# A nanobody against an MpsC domain: review of the interface

The surface covered by this nanobody combined strands, their connecting loop and one side of a neighbouring helix. It belonged to the Na+-translocating membrane potential-generating system MpsC domain-containing protein from Alphaproteobacteria. All structures and effects on binding described here were computed by a structure prediction model, and none was measured in a laboratory.

Target sequence: METVRTIDGEIEDIRDRISSTGDSVCELHLITSGGKEKCFAYADKATIVQNLLKKMQELATRNGVAHIKELHVRVEVTGIVKNQSSSKDLIVTAVKIQQ

Starting nanobody (VHH, 121 residues): QVQLVESGGGLVQAGGSLRLSCAASGFTVSNNTMGWYRQAPGKQRELVAAIMISGSIYYADFVKGRFTISRGNAKNTVYLQMNSLSVEDTAVYYCATSVYRKGSRKDWGYWGQGTQVTVSS

Here is the predicted structure of the unmutated complex.
């Protein structure tokens, strides 16, 4: 069973990687009103988060800050949470920058 | 129309070098993950190197230090510089892109035709 969630928060970090089998994975780490949230993006959704990372890195450089979290950029993330077992990680389906 | 065209393969002596090129059309290489795969006869295709949109780079354990992936954004081309080649590097090398293709469930929507690399001892 899958539950759709939409959350919003400030970007804390974005981590971009690829597995040895060529599967793209991005982690989007947020600070929300409910605490820290870790969102995972795969395949074509990883590309969306990779583009977000590129934009945040460009902004960080332009603004003279060392880390993208210092930009205080807020996003709305929509995704899927599978079973409400031990993992609460959100699997990203959409991301929207909110200012 | 998305298209990837590999070039630069050929026959080279062990210890030698080759530079592979992947010319892309129909999309921008810097907006996508680009990768090089290889496949030797009778073996499964394996990822060699990838360059992500962010510029982050992955190399397979077997190629660390010998190969370098890069992007030539002005030429919309991805490169694989291969140094210190050995017979174990003999394979067809394929370029791939993360550009979305309708009906694809893999991270790699489009592939080139491949270029043969043959390393002689």
């Amino acid at each position: 069973m899958e539950t759709v969630r939409t959350i919003d928060g400030e970007i804390e970090d974005i981590r971009d990687r690829i597995s040895s089998t060529g599967d793209s994975v991005c982690e989007l780490h947020l600070i929300t009103s409910g605490g820290k949230e870790k969102c995972f993006a795969y395949a074509d959704k990883a590309t969306i988060v990779q583009n977000l990372l590129k934009k945040m890195q460009e902004l960080a450089t332009r603004n003279g800050v060392a880390h993208i979290k210092e930009l205080h950029v807020r996003v709305e993330v929509t995704g899927i949470v599978k079973n409400q077992s031990s993992s609460k990680d959100l699997i990203v389906t959409a991301v929207k920058i909110q200012q | 129309q998305v298209q990837l065209v590999e070039s630069g393969g050929g026959l080279v002596q062990a210890g030698g070098s080759l530079r592979l090129s992947c010319a892309a059309s129909g999309f921008t290489v810097s907006n996508n993950t680009m990768g090089w795969y290889r496949q030797a006869p009778g073996k499964q295709r394996e990822l060699v190197a990838a360059i992500m949109i962010s510029g982050s780079i992955y190399y397979a354990d077997f190629v660390k230090g010998r190969f370098t992936i890069s992007r030539g954004n002005a030429k919309n081309t991805v490169y694989l510089q291969m140094n210190s080649l050995s017979v174990e590097d003999t394979a067809v090398y394929y370029c791939a892109t993360s550009v979305y293709r309708k009906g694809s469930r893999k991270d790699w929507g489009y592939w080139g035709q491949g270029t043969q690399v043959t390393v002689s001892s």

Residues are numbered sequentially along each chain, without an antibody numbering scheme. Replacements are always in the binder, and target residues are marked as such. Each mutant was made from the best design so far, initially the starting design.

## CDR1 and CDR2 around target I18

The T33->L/Y58->L mutant was compared with the starting design, and its predicted binding was judged far worse. T33 in CDR1 had only grazed target I18 and Q50, while Y58 in CDR2 had rested against target I18 and S20. The mutant could not be placed reliably on the target. Losing the broad aromatic ring or adding bulk at position 33 could each have been responsible.

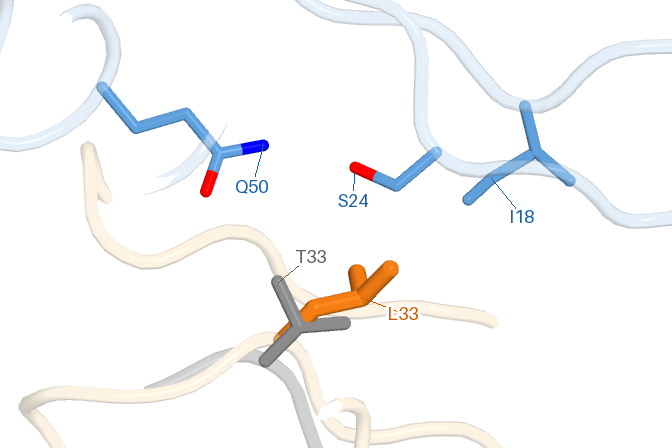
T33->L is shown near target I18, S24 and Q50, with the old side chain in gray, the new one in orange and target residues in blue. Each close-up shows one of several predicted models, with close polar atoms joined by dashes; the text counts only contacts that most of the models share.

With T33->V/M52->F, the modelled grip on the target loosened greatly. M52 had lain against target D16 and I18, and the mutant had no dependable binding geometry. A rigid ring may not have fitted where flexible methionine did, although valine also removed the hydroxyl of T33 near target Q50.

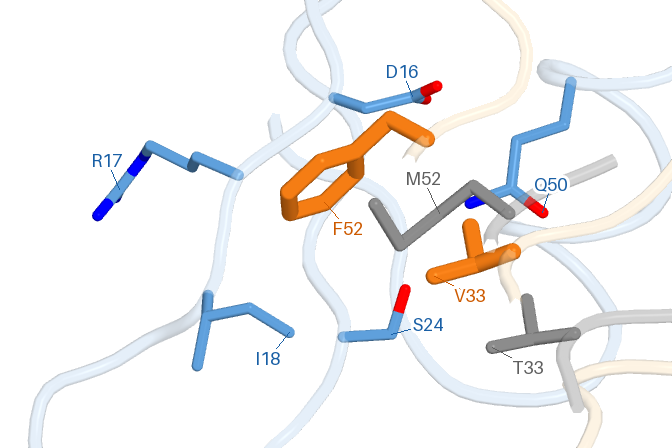
M52->F and T33->V are shown with target D16, R17, I18, S24 and Q50.

Swapping in M52->Q/Y58->Q was predicted to leave a far weaker binder. Both original side chains had leaned on target I18, and no trustworthy complex emerged without them. Polar amides were probably poor cover for that hydrophobic residue, though their separate costs remained unknown.

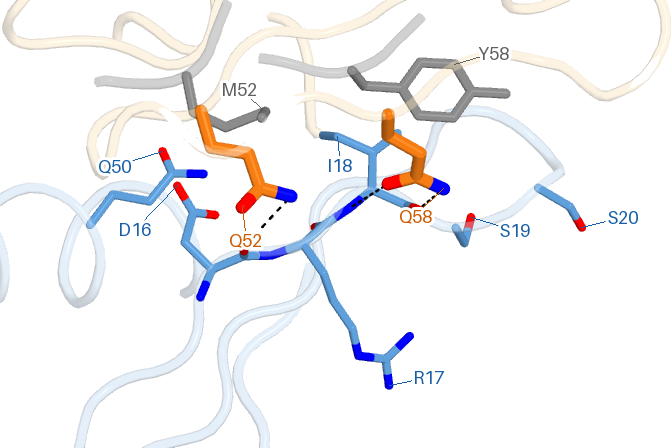
M52->Q and Y58->Q are shown with target D16 through S20 and Q50.

As a variant of the starting design, N31->E/A50->D was a far weaker binder in the prediction. N31 had only brushed target K54, whereas A50 had sat against target I18. The mutant found no convincing position. Burying a carboxylate beside isoleucine was a plausible cause, but it was not separated from the effect of E31.

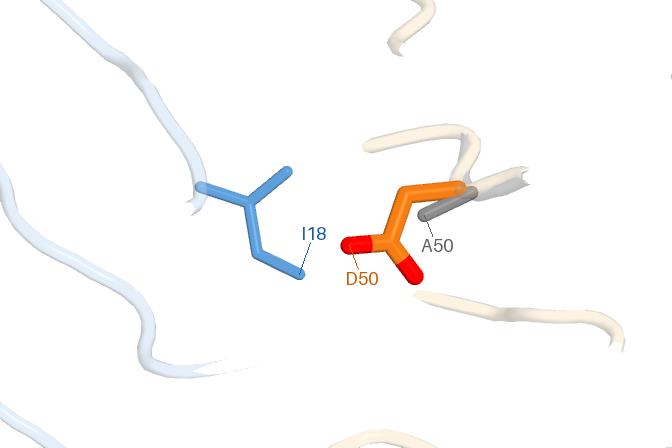
A50->D is shown beside target I18, with the mutant laid onto the earlier design's pose.

## CDR3 beside target G22 to S24

When S30->D/D107->E was assessed against the starting design, its computed binding was about equal. Position 30 made no consistent contact before or after. D107 had lain against target S24 and hydrogen-bonded to its backbone, close to the like charge of target D23. The longer E107 rested against target D23 instead, keeping the acids together, and binder W108 lost its hydrogen bond to the backbone of target G22. These losses had little apparent cost, and neither replacement was kept.

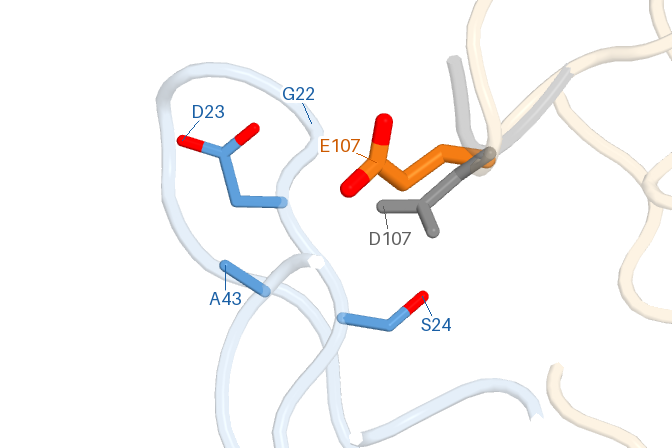
D107->E is shown with target G22, D23, S24 and A43, with the old binder laid onto the new pose.

The predicted grip of the D107->S mutant neither tightened nor loosened appreciably. Serine removed the negative charge beside target D23, but gave up the backbone hydrogen bond and only skimmed target G22 through S24. Relief from repulsion may have offset the lost contact. The starting design stayed in place.

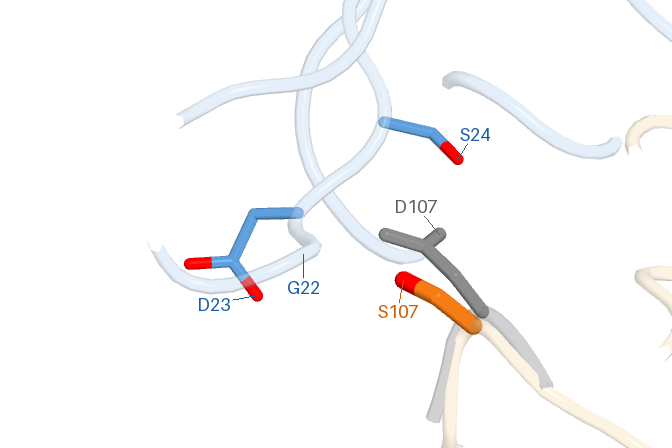
D107->S is shown with target G22, D23 and S24, with the old binder laid onto the new pose.

Introducing S56->K/D107->T gave a binder predicted to be stronger. S56 had made no lasting contact, whereas K56 reached the backbone of target D16 with a hydrogen bond. T107 shed the negative charge as serine had, yet still lay against target S24 and bonded to its backbone. Either change could have supplied the gain, and both were carried forward in the new best design so far.

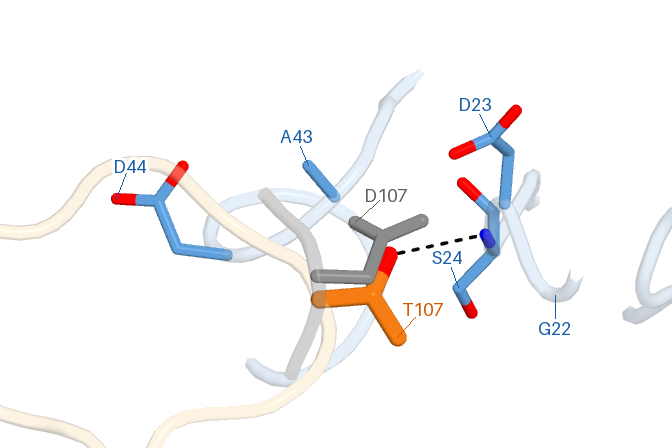
D107->T is shown with target G22, D23, S24, A43 and D44.

## The strand at target D16 to I18

As a variant of that design, M52->L was a stronger binder in the model. Leucine covered target D16, R17 and I18 just as methionine had, and nearby binder K56 gained a salt bridge with target D16. The branched, less flexible side chain may have seated CDR2 more favorably against the strand. L52 joined K56 and T107 in the best design so far.

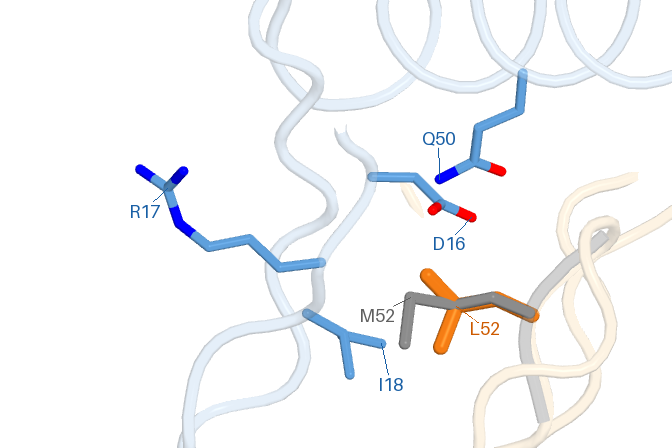
M52->L is shown with target D16, R17, I18 and Q50.

The K56->S/R105->A mutant was set against this design, and its predicted binding was far worse. Back at serine, position 56 lost both the salt bridge and the backbone hydrogen bond to target D16. R105 had made only glancing contact with target A43 and D44, and alanine kept just the former. Binder L47 also came away from target T21. The contacts pointed to lysine as the larger loss, without excluding a role for the arginine's charge.

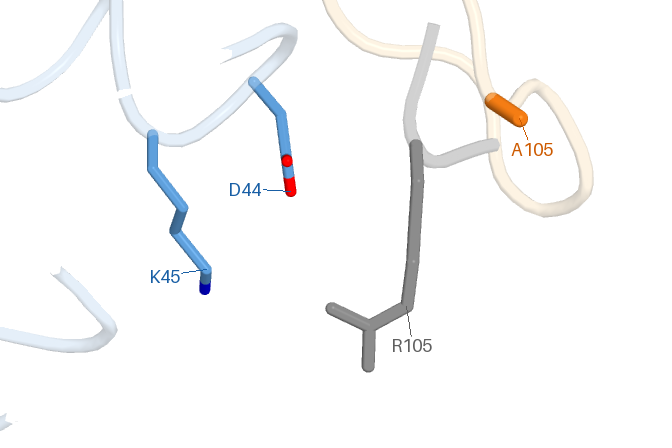
R105->A is shown with target D44 and K45.

With K56->N/W108->N, the computed grip loosened. N56 still hydrogen-bonded to target D16 but could not form a salt bridge. W108 had rested on target I18 and bonded to the backbone of target G22, whereas N108 held no stable contact. Elsewhere, binder T33 lost a hydrogen bond to target Q50, binder Y37 lost one to the backbone of target T21, and binder L47 shifted from target T21 to S20. The disturbance thus reached well beyond the replaced residues.

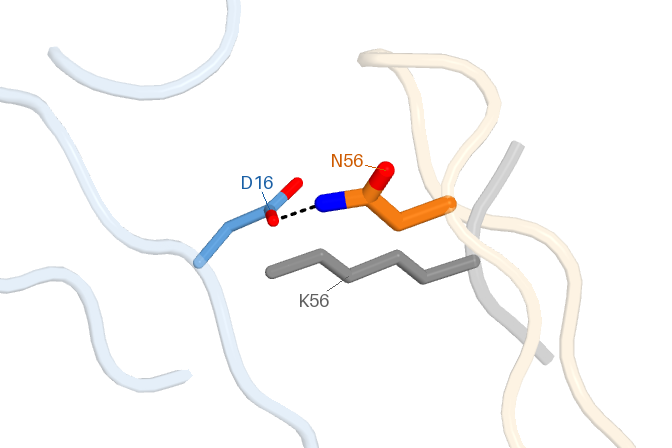
K56->N is shown beside target D16.

Swapping in S30->E/L52->K was expected to leave a much weaker binder. S30 had bonded to target K54 through its own backbone, and L52 had covered target D16 through I18. No reliable complex was obtained. Since glutamate could in principle keep a backbone bond, the likelier problem was a charge at the closely packed position 52, even with acidic target D16 nearby.

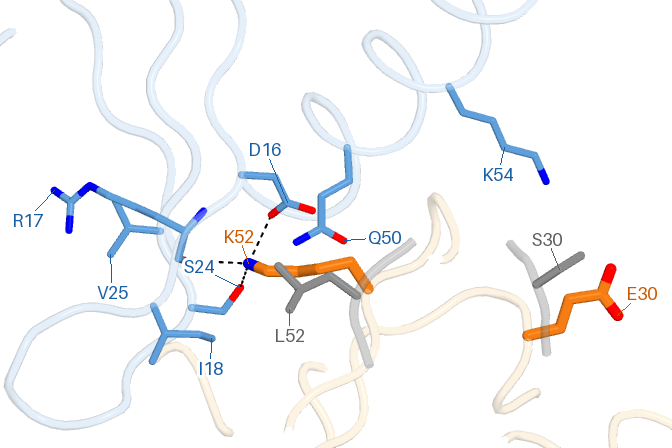
L52->K and S30->E are shown with target residues including D16, I18, Q50 and K54.

## The helix and the strand alongside it

Relative to the best design so far, A50->V/I53->T was a far weaker binder by prediction. A50 had fitted against target I18, and I53 against target Q50 and K54 on the helix. The mutant's placement was uncertain. Valine may have crowded a space suited to alanine, or threonine may have offered the helix too little nonpolar surface.

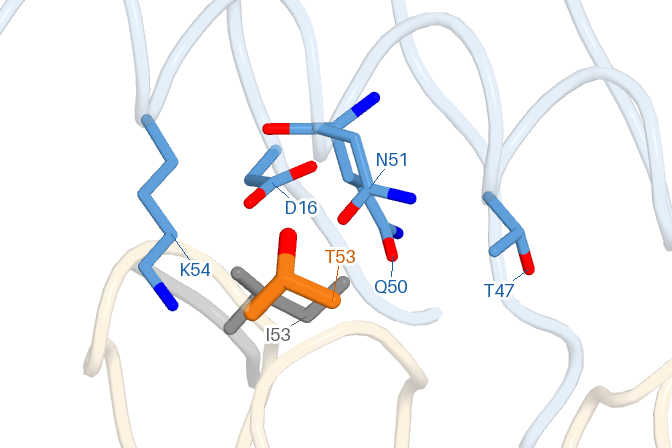
I53->T is shown with target D16, T47, Q50, N51 and K54.

The S30->D/S98->D mutant was weighed against the same design, and its modelled binding was much worse. S30 had made its backbone bond to target K54, and S98 in CDR3 had sat against target T47. The mutant settled into no credible arrangement. D30 had been tolerated earlier, which cast suspicion on a larger, charged residue at 98, although position 30 had not been in steady contact in that earlier design.

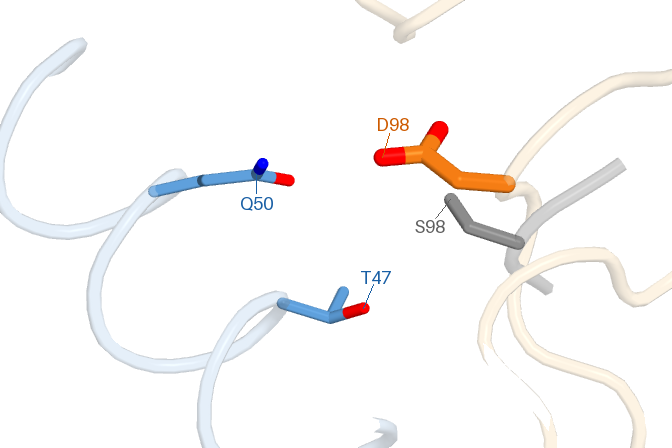
S98->D is shown with target T47 and Q50.

The predicted grip of the L52->H/K56->Y mutant loosened sharply. The replacements removed both the leucine lying along target D16 through I18 and the lysine paired with target D16. No new contacts could be assigned with confidence. A polar ring at 52 and the loss of positive charge at 56 were both plausible causes.

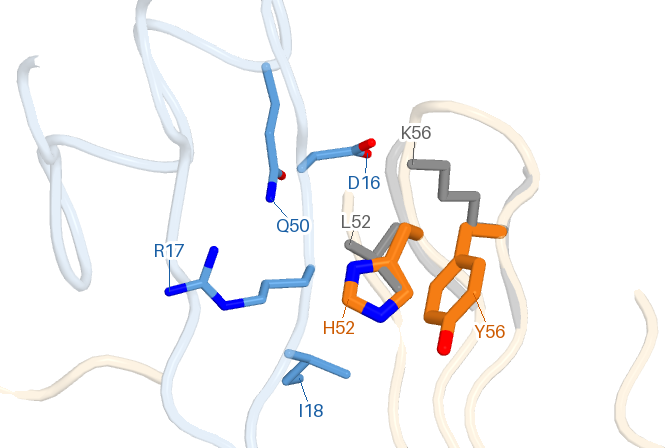
L52->H and K56->Y are shown with target D16, R17, I18 and Q50, with the mutant laid onto the earlier design's pose.

Putting in I53->V/S54->A produced a binder predicted to be stronger. V53 kept isoleucine's contacts with target Q50 and K54 and added target N51. A54 gave up serine's hydrogen bond to target D16 and nestled against target L53 and K54. In CDR3, S98 gained a hydrogen bond to target T47, and Y100 came to rest on target D44. The smaller side chains may together have let the binder settle closer to the helix. Both were carried into the new best design so far.

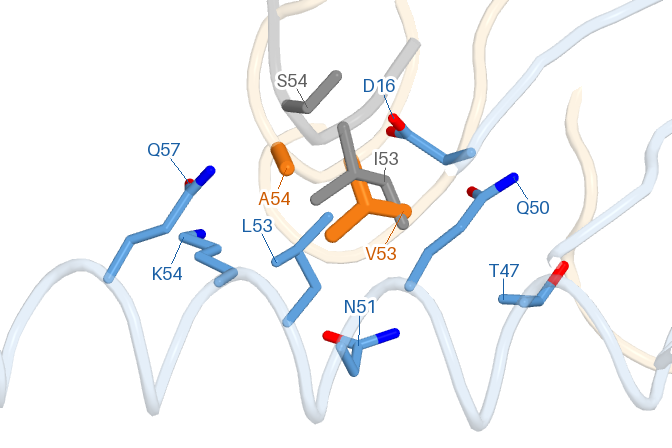
I53->V and S54->A are shown with target residues including D16, Q50, N51, L53 and K54.

As a variant of that design, N31->D/T33->V was computed to be a far weaker binder. D31 kept its backbone bond to target N51 and turned a hydrogen bond with target K54 into a salt bridge. V33, however, lost threonine's hydrogen bond to target Q50 and only grazed target S24, T47 and Q50. Binder Y58 also left target S20, and binder S98 lost its bond to target T47. Because valine nearly matches threonine in shape, the missing hydroxyl was a likely cause, though it was never tested alone.

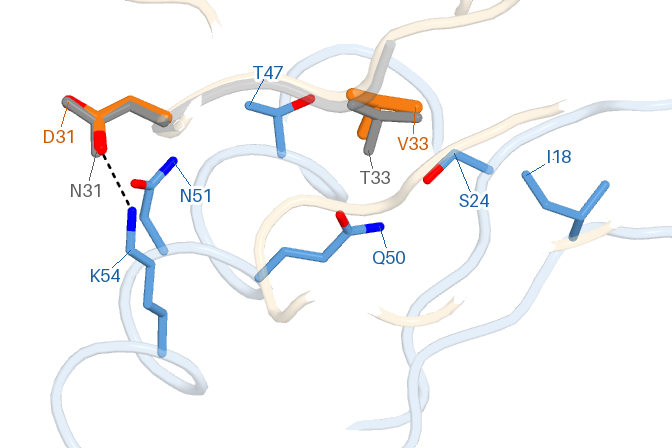
N31->D and T33->V are shown with target I18, S24, T47, Q50, N51 and K54.

The L52->E mutant was compared with the best design so far, and its predicted binding was judged far worse. Leucine's contact with target D16, R17 and I18 gave way to a complex too uncertain to interpret. Here position 52 alone was responsible. Glutamate probably paid for burying a charge against target I18 and for approaching the like charge of target D16.

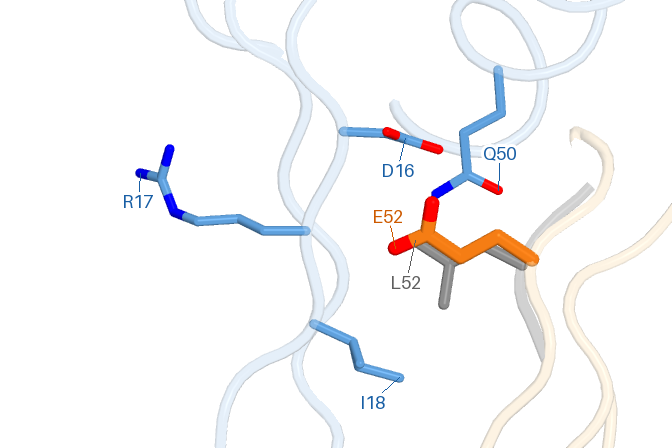
L52->E is shown with target D16, R17, I18 and Q50, with the mutant laid onto the earlier design's pose.

## The interface as a whole

The best design overall carried M52->L/I53->V/S54->A/S56->K/D107->T. Its predicted binding ranked far above that of the starting design, and its interface was modelled with confidence.

Final sequence: QVQLVESGGGLVQAGGSLRLSCAASGFTVSNNTMGWYRQAPGKQRELVAAILVAGKIYYADFVKGRFTISRGNAKNTVYLQMNSLSVEDTAVYYCATSVYRKGSRKTWGYWGQGTQVTVSS

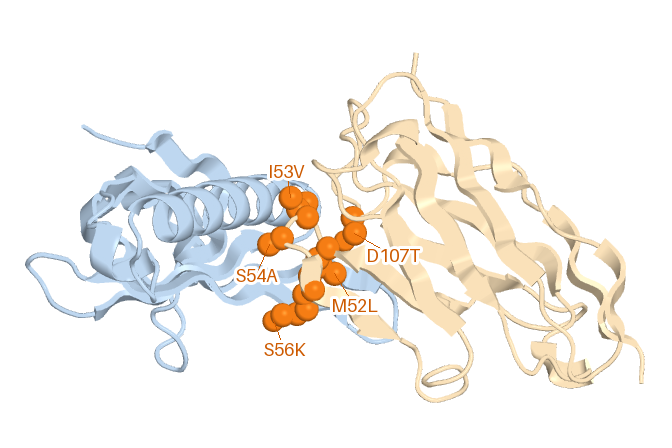
The whole final complex is shown with the target in pale blue, the binder in pale orange and the side chains that differ from the start as orange spheres.

Along the strands, the predictions favored nonpolar cover for target I18, supplied by a small A50, an aliphatic L52 and the aromatic Y58 and W108. Polar contacts bordered that patch, with a positive K56 at target D16 and a neutral T107 bonding to the backbone of target S24. Binder framework residues Y37 and L47 held the loop at target T21.

Along the helix, they favored compact nonpolar side chains at binder positions 53 and 54, with small hydroxyl-bearing ones at 33 and 98 to meet target Q50 and T47. Binder S30 and N31 added hydrogen bonds to target K54, and binder Y100 lay against target D44.

The clearest thing to avoid was glutamate at binder position 52, and every mutant with another charged, polar or aromatic residue there also fared badly. On the less direct evidence of paired replacements, the predictions also disfavored enlarging A50, placing an acid at 98, and giving up the T33 hydroxyl, the K56 charge or the rings of Y58 and W108.